User: The target is a DUF2824 family protein from Enterobacterales.

Target sequence: MGKNHNNKPTSSADMKGLIEVLNVDSFRDVSQLFYQTGIFDNLVHDDCTEEDIITHLNEHEGLFQISIGGEFGGVFTVDDLGTICGIKTCEVHAYIIPYMRRYSTQFLKAFATFIFEISSFDTIVTSVPDHTKYVVKVLKRIGFKEINWSLTQYKKDGKDIGMTYLYLKK

Starting minibinder: HKTIKQQVYIAQTLLLVLFDEVEDKVTEDQIKMMKKIVDLYSELMTSDAEDLSELIKEFFSLANELMEQNEKLYN

The two are predicted to dock like this:
Amino acid sequence: MGKNHNNKPTSSADMKGLIEVLNVDSFRDVSQLFYQTGIFDNLVHDDCTEEDIITHLNEHEGLFQISIGGEFGGVFTVDDLGTICGIKTCEVHAYIIPYMRRYSTQFLKAFATFIFEISSFDTIVTSVPDHTKYVVKVLKRIGFKEINWSLTQYKKDGKDIGMTYLYLKK
Amino acid sequence: HKTIKQQVYIAQTLLLVLFDEVEDKVTEDQIKMMKKIVDLYSELMTSDAEDLSELIKEFFSLANELMEQNEKLYN
């Protein structure tokens, strides 16, 4: 009703819908991402340092931050998978801080649009650790198609541990 | 800078995308080849074996053949 506008009009409310994507030189500028993100959802590790996370994320070929209304939202990684049959494909992963995840649909859509605008990539591929996560639904909502092939990444204690892959065509 | 495991990952990922795009045009033999590629991938990624060279050769031989066949499906 108007209470959010009356109590505390935030600068983000005045800039609502303004999403910015910028190159990132280092994840050090985004250190709070490492305390509240699911960067290591597949690896539960109490001894994981900020330096370990920064080193891993800096190994990617492309590194971008995303913000809405001037507020930092997360980081995207981009890696070129090459060209086959004339189709240029990149792999993208998103690392969105927990209290900004309400903007995940907007961030993912904006980043996909950004990548297709600034590059010659025809296809974006991404993956998620399991089907119980709502991330698959968000990705499909913005146009990603789920690949129906089962991919076992590794076996752990006799269990297949797999990933769901999705892709978006330009 | 790509390791052999990274190259295997990339090849399988690209094949999965291509197969999904032409799903209605793939033959039963191509589906069988893709299933074997997935099994080889899983073995390569989970194996503790001391020598994976034959498995790697088998993977890329099949993957390259299937990529070539998929190129014809796009045309």

Reply: Every structure and binding outcome here is a computed prediction rather than a measurement.

User: The first variant makes F19H, I31V and M45F in the binder. How does it fare?

Reply: Phe19 in helix 1 and Ile31 in helix 2 only graze the target's Trp149, while Met45, also in helix 2, has no consistent contact. The variant is expected to be a much weaker binder, with no reliable placement on the target. A more polar residue at 19 and a smaller one at 31 may loosen the binder's own packing, but the effects can't be separated.

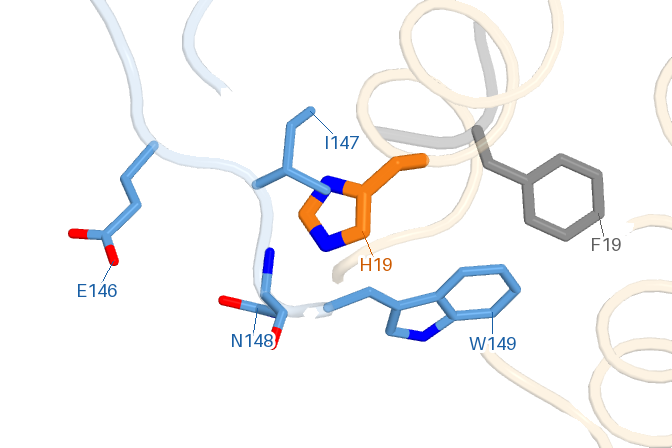
F19H near target residues Glu146 to Trp149, with the old side chain gray, the new one orange and the target's residues blue. Here and below, any dashes link polar atoms that lie close in one sampled model; some don't hold up in repeat predictions, and the text doesn't count them.

User: What about L18Q, F19P and I31T on the starting design?

Reply: Leu18, in helix 1, rests against the target's Ile84, and the other two brush Trp149. The prediction is a far weaker binder, again without a dependable pose. Proline lacks the backbone NH that a helix needs, and two hydrophobic side chains turn polar, so any of the three could contribute.

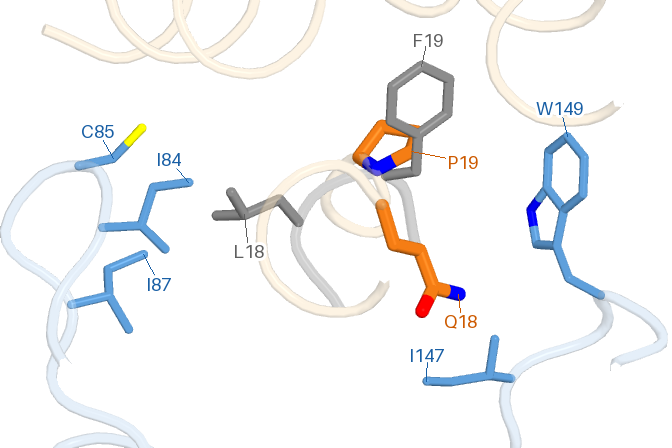
L18Q and F19P, laid onto the earlier design's pose, near the target's Ile84, Cys85 and Trp149.

User: And Q12M alone?

Reply: Gln12, in helix 1, makes no lasting contact with the target. This variant is expected to be a much stronger binder and becomes the working design. Met12 packs against the target's Leu151, so a flexible, nonpolar side chain probably covers a hydrophobic spot that glutamine left unused. Elsewhere, the binder's Thr13 gains contact with Leu81, Leu18 reaches Cys85, and Glu21 hydrogen-bonds to Tyr167, suggesting that the whole helix seats better.

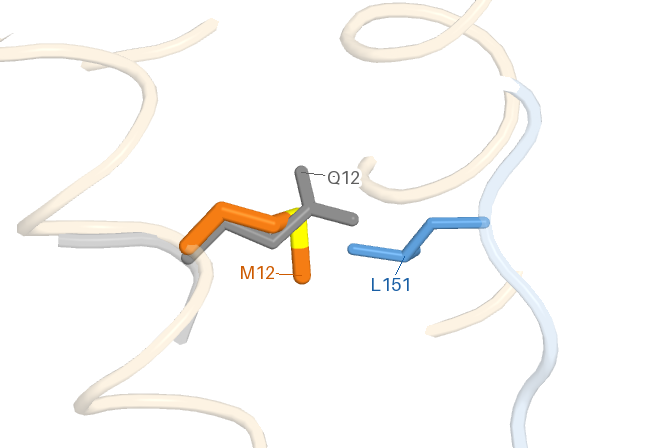
Q12M beside the target's Leu151.

User: With Met12 in place, what do D20Q, K35R and M45F do?

Reply: Asp20, in helix 1, forms a salt bridge with the target's Lys145, touches Ile147 and Tyr167, and hydrogen-bonds to that tyrosine. In helix 2, Lys35 lies against Trp149 and Met45 now meets Gln153. Predicted binding is about the same, so the working design stays.

Gln20 keeps the packing but trades the salt bridge and tyrosine bond for a hydrogen bond to the backbone of Asn148, a residue the binder's Glu23 now bonds to as well. Arg35 and Phe45 keep their partners. The polar gains and losses may cancel.

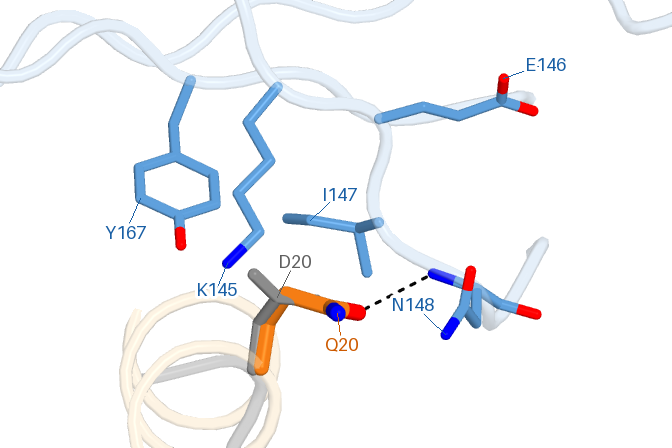
D20Q with the target's Lys145, Ile147, Asn148 and Tyr167.

User: What happens with only K35R?

Reply: Lys35 leans on the target's Trp149. The variant is expected to be neither a stronger nor a weaker binder, and is not kept. Arg35 makes the same contact, plausibly because both long, positive side chains can lie along an aromatic ring. The binder's Ser42 gains a hydrogen bond to the backbone of Thr152, while Leu18 loses Cys85.

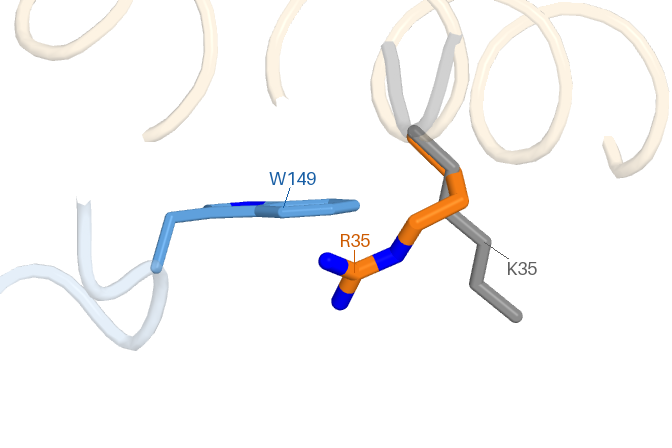
K35R next to the target's Trp149.

User: How about E71D?

Reply: Glu71, in helix 3, packs against the target's Ile84 and Cys85. With aspartate, a weaker binder is expected, and the substitution is dropped. Asp71 touches only Cys85. Since the charge is unchanged, the likely cause is the shorter side chain, which no longer reaches the isoleucine.

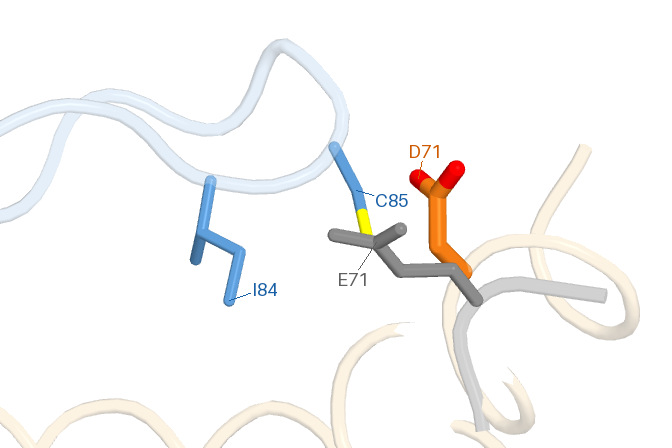
E71D with the target's Ile84 and Cys85.

User: Suppose F19P, E23M and Y74H go in together.

Reply: In the working design, Phe19 packs on the target's Trp149, the loop residue Glu23 skims Asn148 and Trp149, and Tyr74 in helix 3 covers Cys85 and Ile87. This is expected to be a much weaker binder.

Pro19 touches Ile87 instead, and Met23 finds no regular partner. His74 loses Ile87 but stays on Cys85 and, like Glu71, hydrogen-bonds to its backbone. Along helix 1, Thr13 loses Tyr165, Leu14 loses Thr89 and Val17 loses Tyr167. That pattern fits a helix disturbed by proline, though the other substitutions may share the blame.

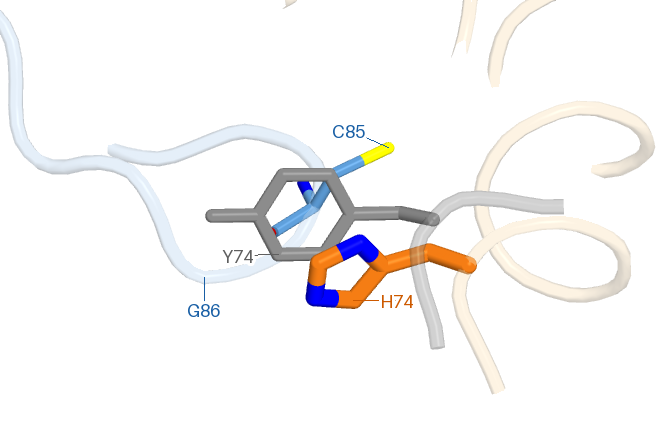
Y74H near the target's Cys85 and Gly86, with the old binder laid onto the new pose.

User: What does M45F do by itself?

Reply: Met45 sits against the target's Gln153. No real change in binding is predicted, so methionine stays. Phe45 packs on the same glutamine, and the binder's Ser42 picks up a hydrogen bond to the Thr152 backbone. This polar stretch seems to accept either nonpolar side chain without rewarding a ring.

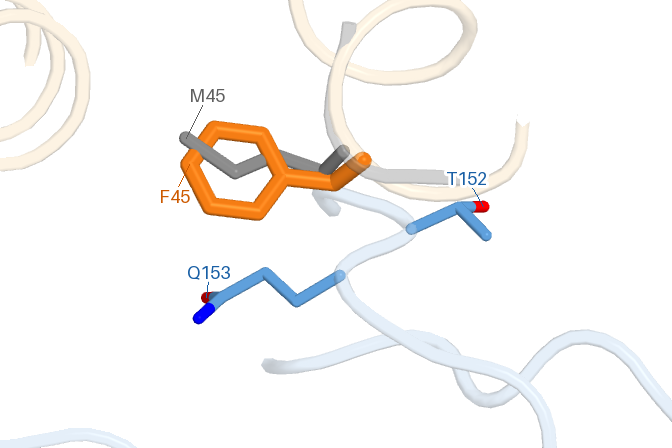
M45F beside the target's Thr152 and Gln153.

User: And L16Y, D20M and M67P?

Reply: Leu16, in helix 1, nestles among the target's Ile147, Trp149, Leu151 and Tyr165. Asp20 pairs with Lys145 and contacts Ile147 and Tyr167, and Met67 in helix 3 touches Ile84. A far weaker binder is expected.

The binder shifts position. Tyr16 keeps only Ile147, Met20 only Tyr167, and Pro67 stays on Ile84. Glu21 reaches Ile87, but Met12 loses Leu151, and Thr13 and Val17 lose their tyrosine partners. Tyrosine may be too bulky for leucine's hollow, and proline may bend helix 3, but neither is isolated here.

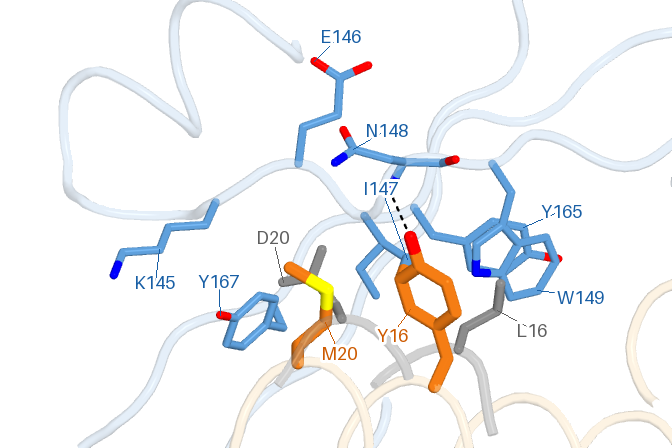
L16Y and D20M with the target's Lys145, Ile147, Trp149, Tyr165 and Tyr167.

User: What comes of M12L, L14P and Y41P?

Reply: Met12 touches the target's Leu151, Leu14 in helix 1 packs on Leu81, Ile84 and Thr89, and Tyr41 in helix 2 lies over Leu151 and Gln153. The variant is expected to be a much weaker binder, and no trustworthy pose emerges. Prolines in both helices probably damage the fold while removing useful side chains, so this says little about leucine at 12.

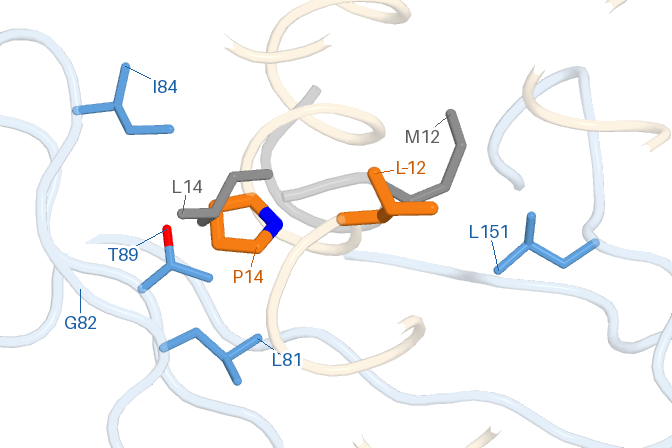
L14P and M12L near the target's Leu81, Ile84, Thr89 and Leu151.

User: How do Y9H, D20Q and S42G fare?

Reply: Tyr9, in helix 1, packs against and hydrogen-bonds to the target's Glu91 and Tyr165. Asp20 has its salt bridge to Lys145 and its contacts with Ile147 and Tyr167, while Ser42 in helix 2 hardly reaches Thr152. The combination is expected to be a stronger binder, and all three substitutions join Met12 in the working design.

His9 keeps both packing partners and the bond to Glu91. Gln20 again gives up the salt bridge and, with Glu23, bonds to Asn148. Gly42 remains marginal. D20Q made no evident difference in its earlier combination, which hints at a role for the other two, but the contacts don't settle where the gain comes from.

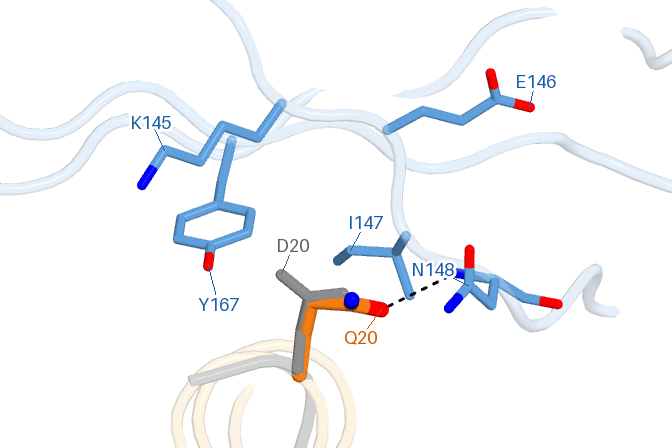
D20Q among the target's Lys145, Ile147, Asn148 and Tyr167.

User: From there, what about K2R?

Reply: Lys2, in the binder's opening loop, forms a salt bridge with the target's Glu61. The variant is expected to be an equally strong binder, more or less, so lysine remains. Arg2 preserves the bridge and adds a hydrogen bond to the Asp80 backbone. Such a bond from a mobile end may be worth little.

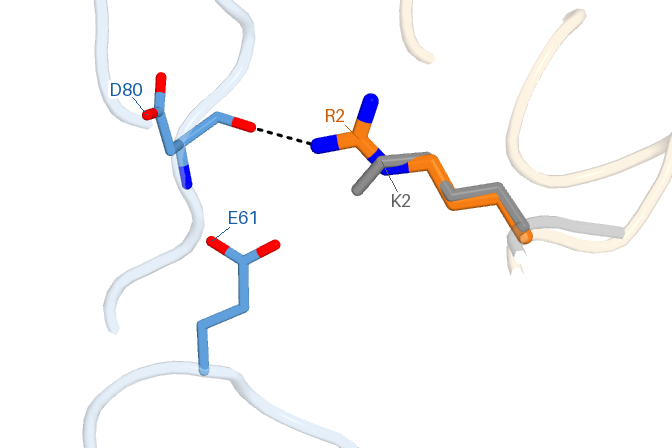
K2R with the target's Glu61 and Asp80.

User: And Q20Y, E21D and E71I?

Reply: Gln20 packs on the target's Ile147 and Tyr167 and bonds to the Asn148 backbone. Glu21, in helix 1, packs on Tyr167 and Lys169, with a hydrogen bond to the first and a salt bridge to the second. Glu71 touches Ile84 and Cys85. Here the expectation is a weaker binder.

Tyr20 keeps its packing and bonds to the Glu146 backbone instead. Asp21 retains the polar links but loses its packing, and Ile71 keeps both partners. The binder's Leu18, Glu23 and Met67 lose Cys85, Asn148 and Ile84 respectively. The fit seems looser overall, with no single cause identifiable.

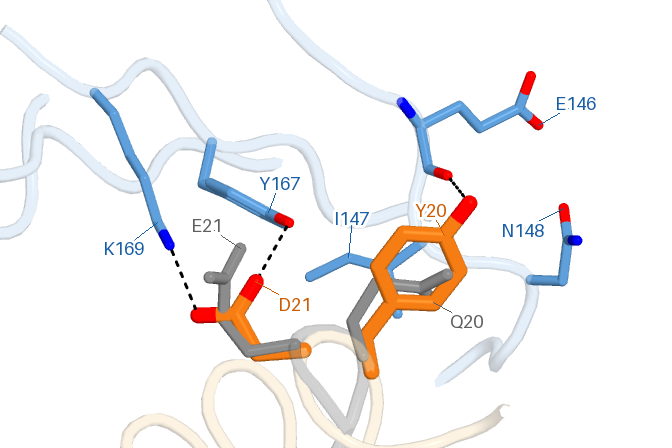
Q20Y and E21D with the target's Glu146, Asn148, Tyr167 and Lys169.

User: What if Q20A is the only substitution?

Reply: Gln20 contacts the target's Ile147, Tyr167 and Asn148 backbone. Binding is expected to be essentially unchanged, and glutamine is retained. Ala20 touches only Tyr167. Glutamine's extra contacts apparently add little, or alanine's preference for helices offsets their loss.

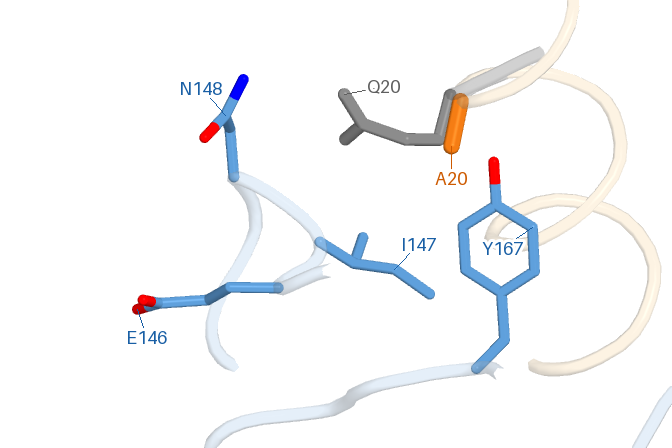
Q20A near the target's Ile147, Asn148 and Tyr167.

User: How about T13E, L16I and M34A?

Reply: Thr13 rests on the target's Leu81 and Val125, Leu16 sits in its hydrophobic hollow, and Met34 in helix 2 touches Trp149. The result is expected to be a far weaker binder, with no convincing placement. Each substitution could hurt: glutamate brings charge to a nonpolar patch, isoleucine branches close to the backbone, and alanine removes bulk beside the tryptophan.

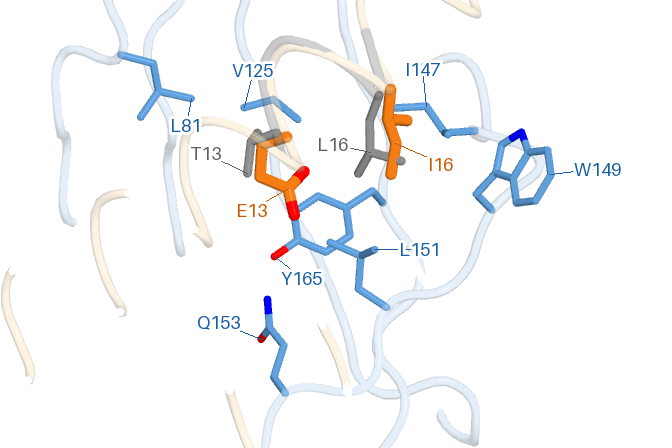
L16I and T13E, laid onto the earlier design's pose, near the target's Leu81, Val125, Ile147, Trp149 and Leu151.

User: What does E23S do?

Reply: Glu23 hydrogen-bonds from its loop to the target's Asn148. The variant is expected to be about as strong a binder, and is not adopted. Ser23 has no persistent contact, suggesting that this bond matters little, perhaps because water can replace it.

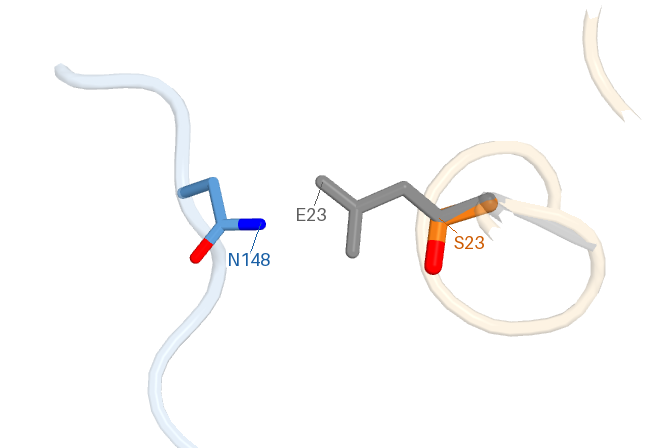
E23S beside the target's Asn148.

User: And L16F?

Reply: Leu16 packs among the target's Ile147, Trp149, Leu151 and Tyr165. Phenylalanine is expected to make a weaker binder, so leucine stays. Phe16 touches the same residues, but the binder's Val38 loses Trp149. The larger ring probably crowds the hollow and nudges the tryptophan away from helix 2, which would also fit the result with tyrosine.

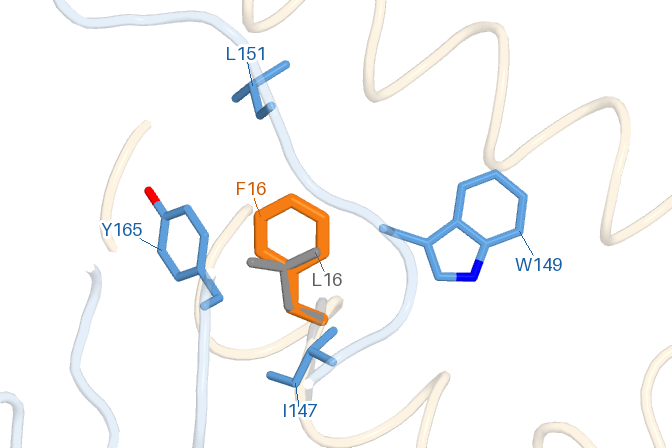
L16F among the target's Ile147, Trp149, Leu151 and Tyr165.

User: What about K2L, I10V and L14P?

Reply: Lys2 pairs with the target's Glu61, Ile10 in helix 1 touches Leu81, and Leu14 packs on Leu81, Ile84 and Thr89. This variant is expected to be a weaker binder and is set aside. Leu2 and Val10 have no stable contacts, and Pro14 keeps only Ile84. The binder's Leu16 also loses Trp149, while Met67 and Glu71 leave Ile84. Lost charge, reduced bulk and helix strain could all contribute.

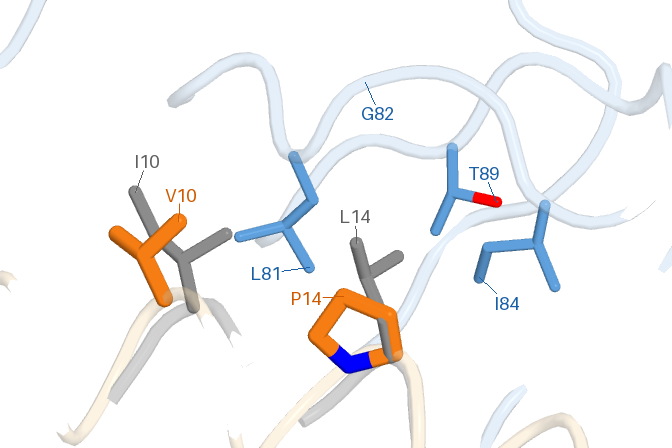
L14P and I10V near the target's Leu81, Ile84 and Thr89.

User: Which design comes out best, and what does this target want?

Reply: The best carries Y9H, Q12M, D20Q and S42G. It is expected to be a much stronger binder than the starting design, and its interface is modelled with confidence.

Final sequence: HKTIKQQVHIAMTLLLVLFQEVEDKVTEDQIKMMKKIVDLYGELMTSDAEDLSELIKEFFSLANELMEQNEKLYN

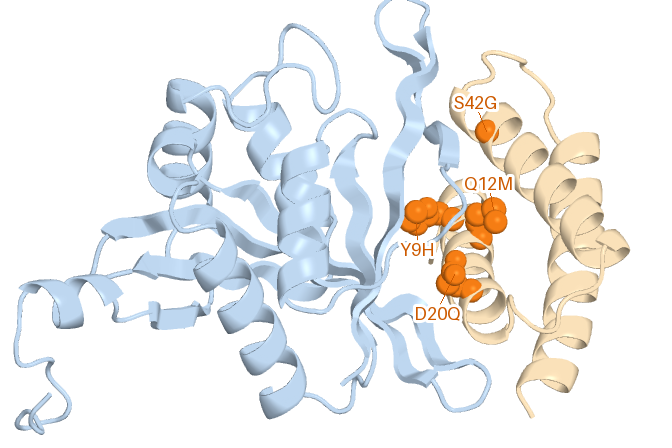
The final complex, with the target pale blue, the binder pale orange and side chains that differ from the start as orange spheres.

The predictions favor an unbroken helix 1 with a largely nonpolar face. The clearest evidence supports methionine at binder position 12, against the target's Leu151, and leucine rather than an aromatic ring at 16. The binder's Ile10, Thr13, Leu14 and Val17 cover the target's Leu81, Ile84, Thr89, Val125 and Tyr167, while Phe19, Ile31, Met34 and Val38 surround Trp149, though none was changed alone. In helix 3, position 71 favors glutamate's reach toward Ile84 over aspartate, and Tyr74 covers Cys85 and Ile87.

Polar partners complete the modelled interface: the binder's Lys2 with Glu61, His9 with Glu91, and Glu21 with Tyr167 and Lys169. Binder positions 2, 20, 23, 35 and 45 each tolerate a substitution, and an extra hydrogen bond need not improve predicted binding. The predictions argue against prolines within helices, extra bulk at 16 and aspartate at 71, and, less certainly, against polar or smaller replacements along the hydrophobic face.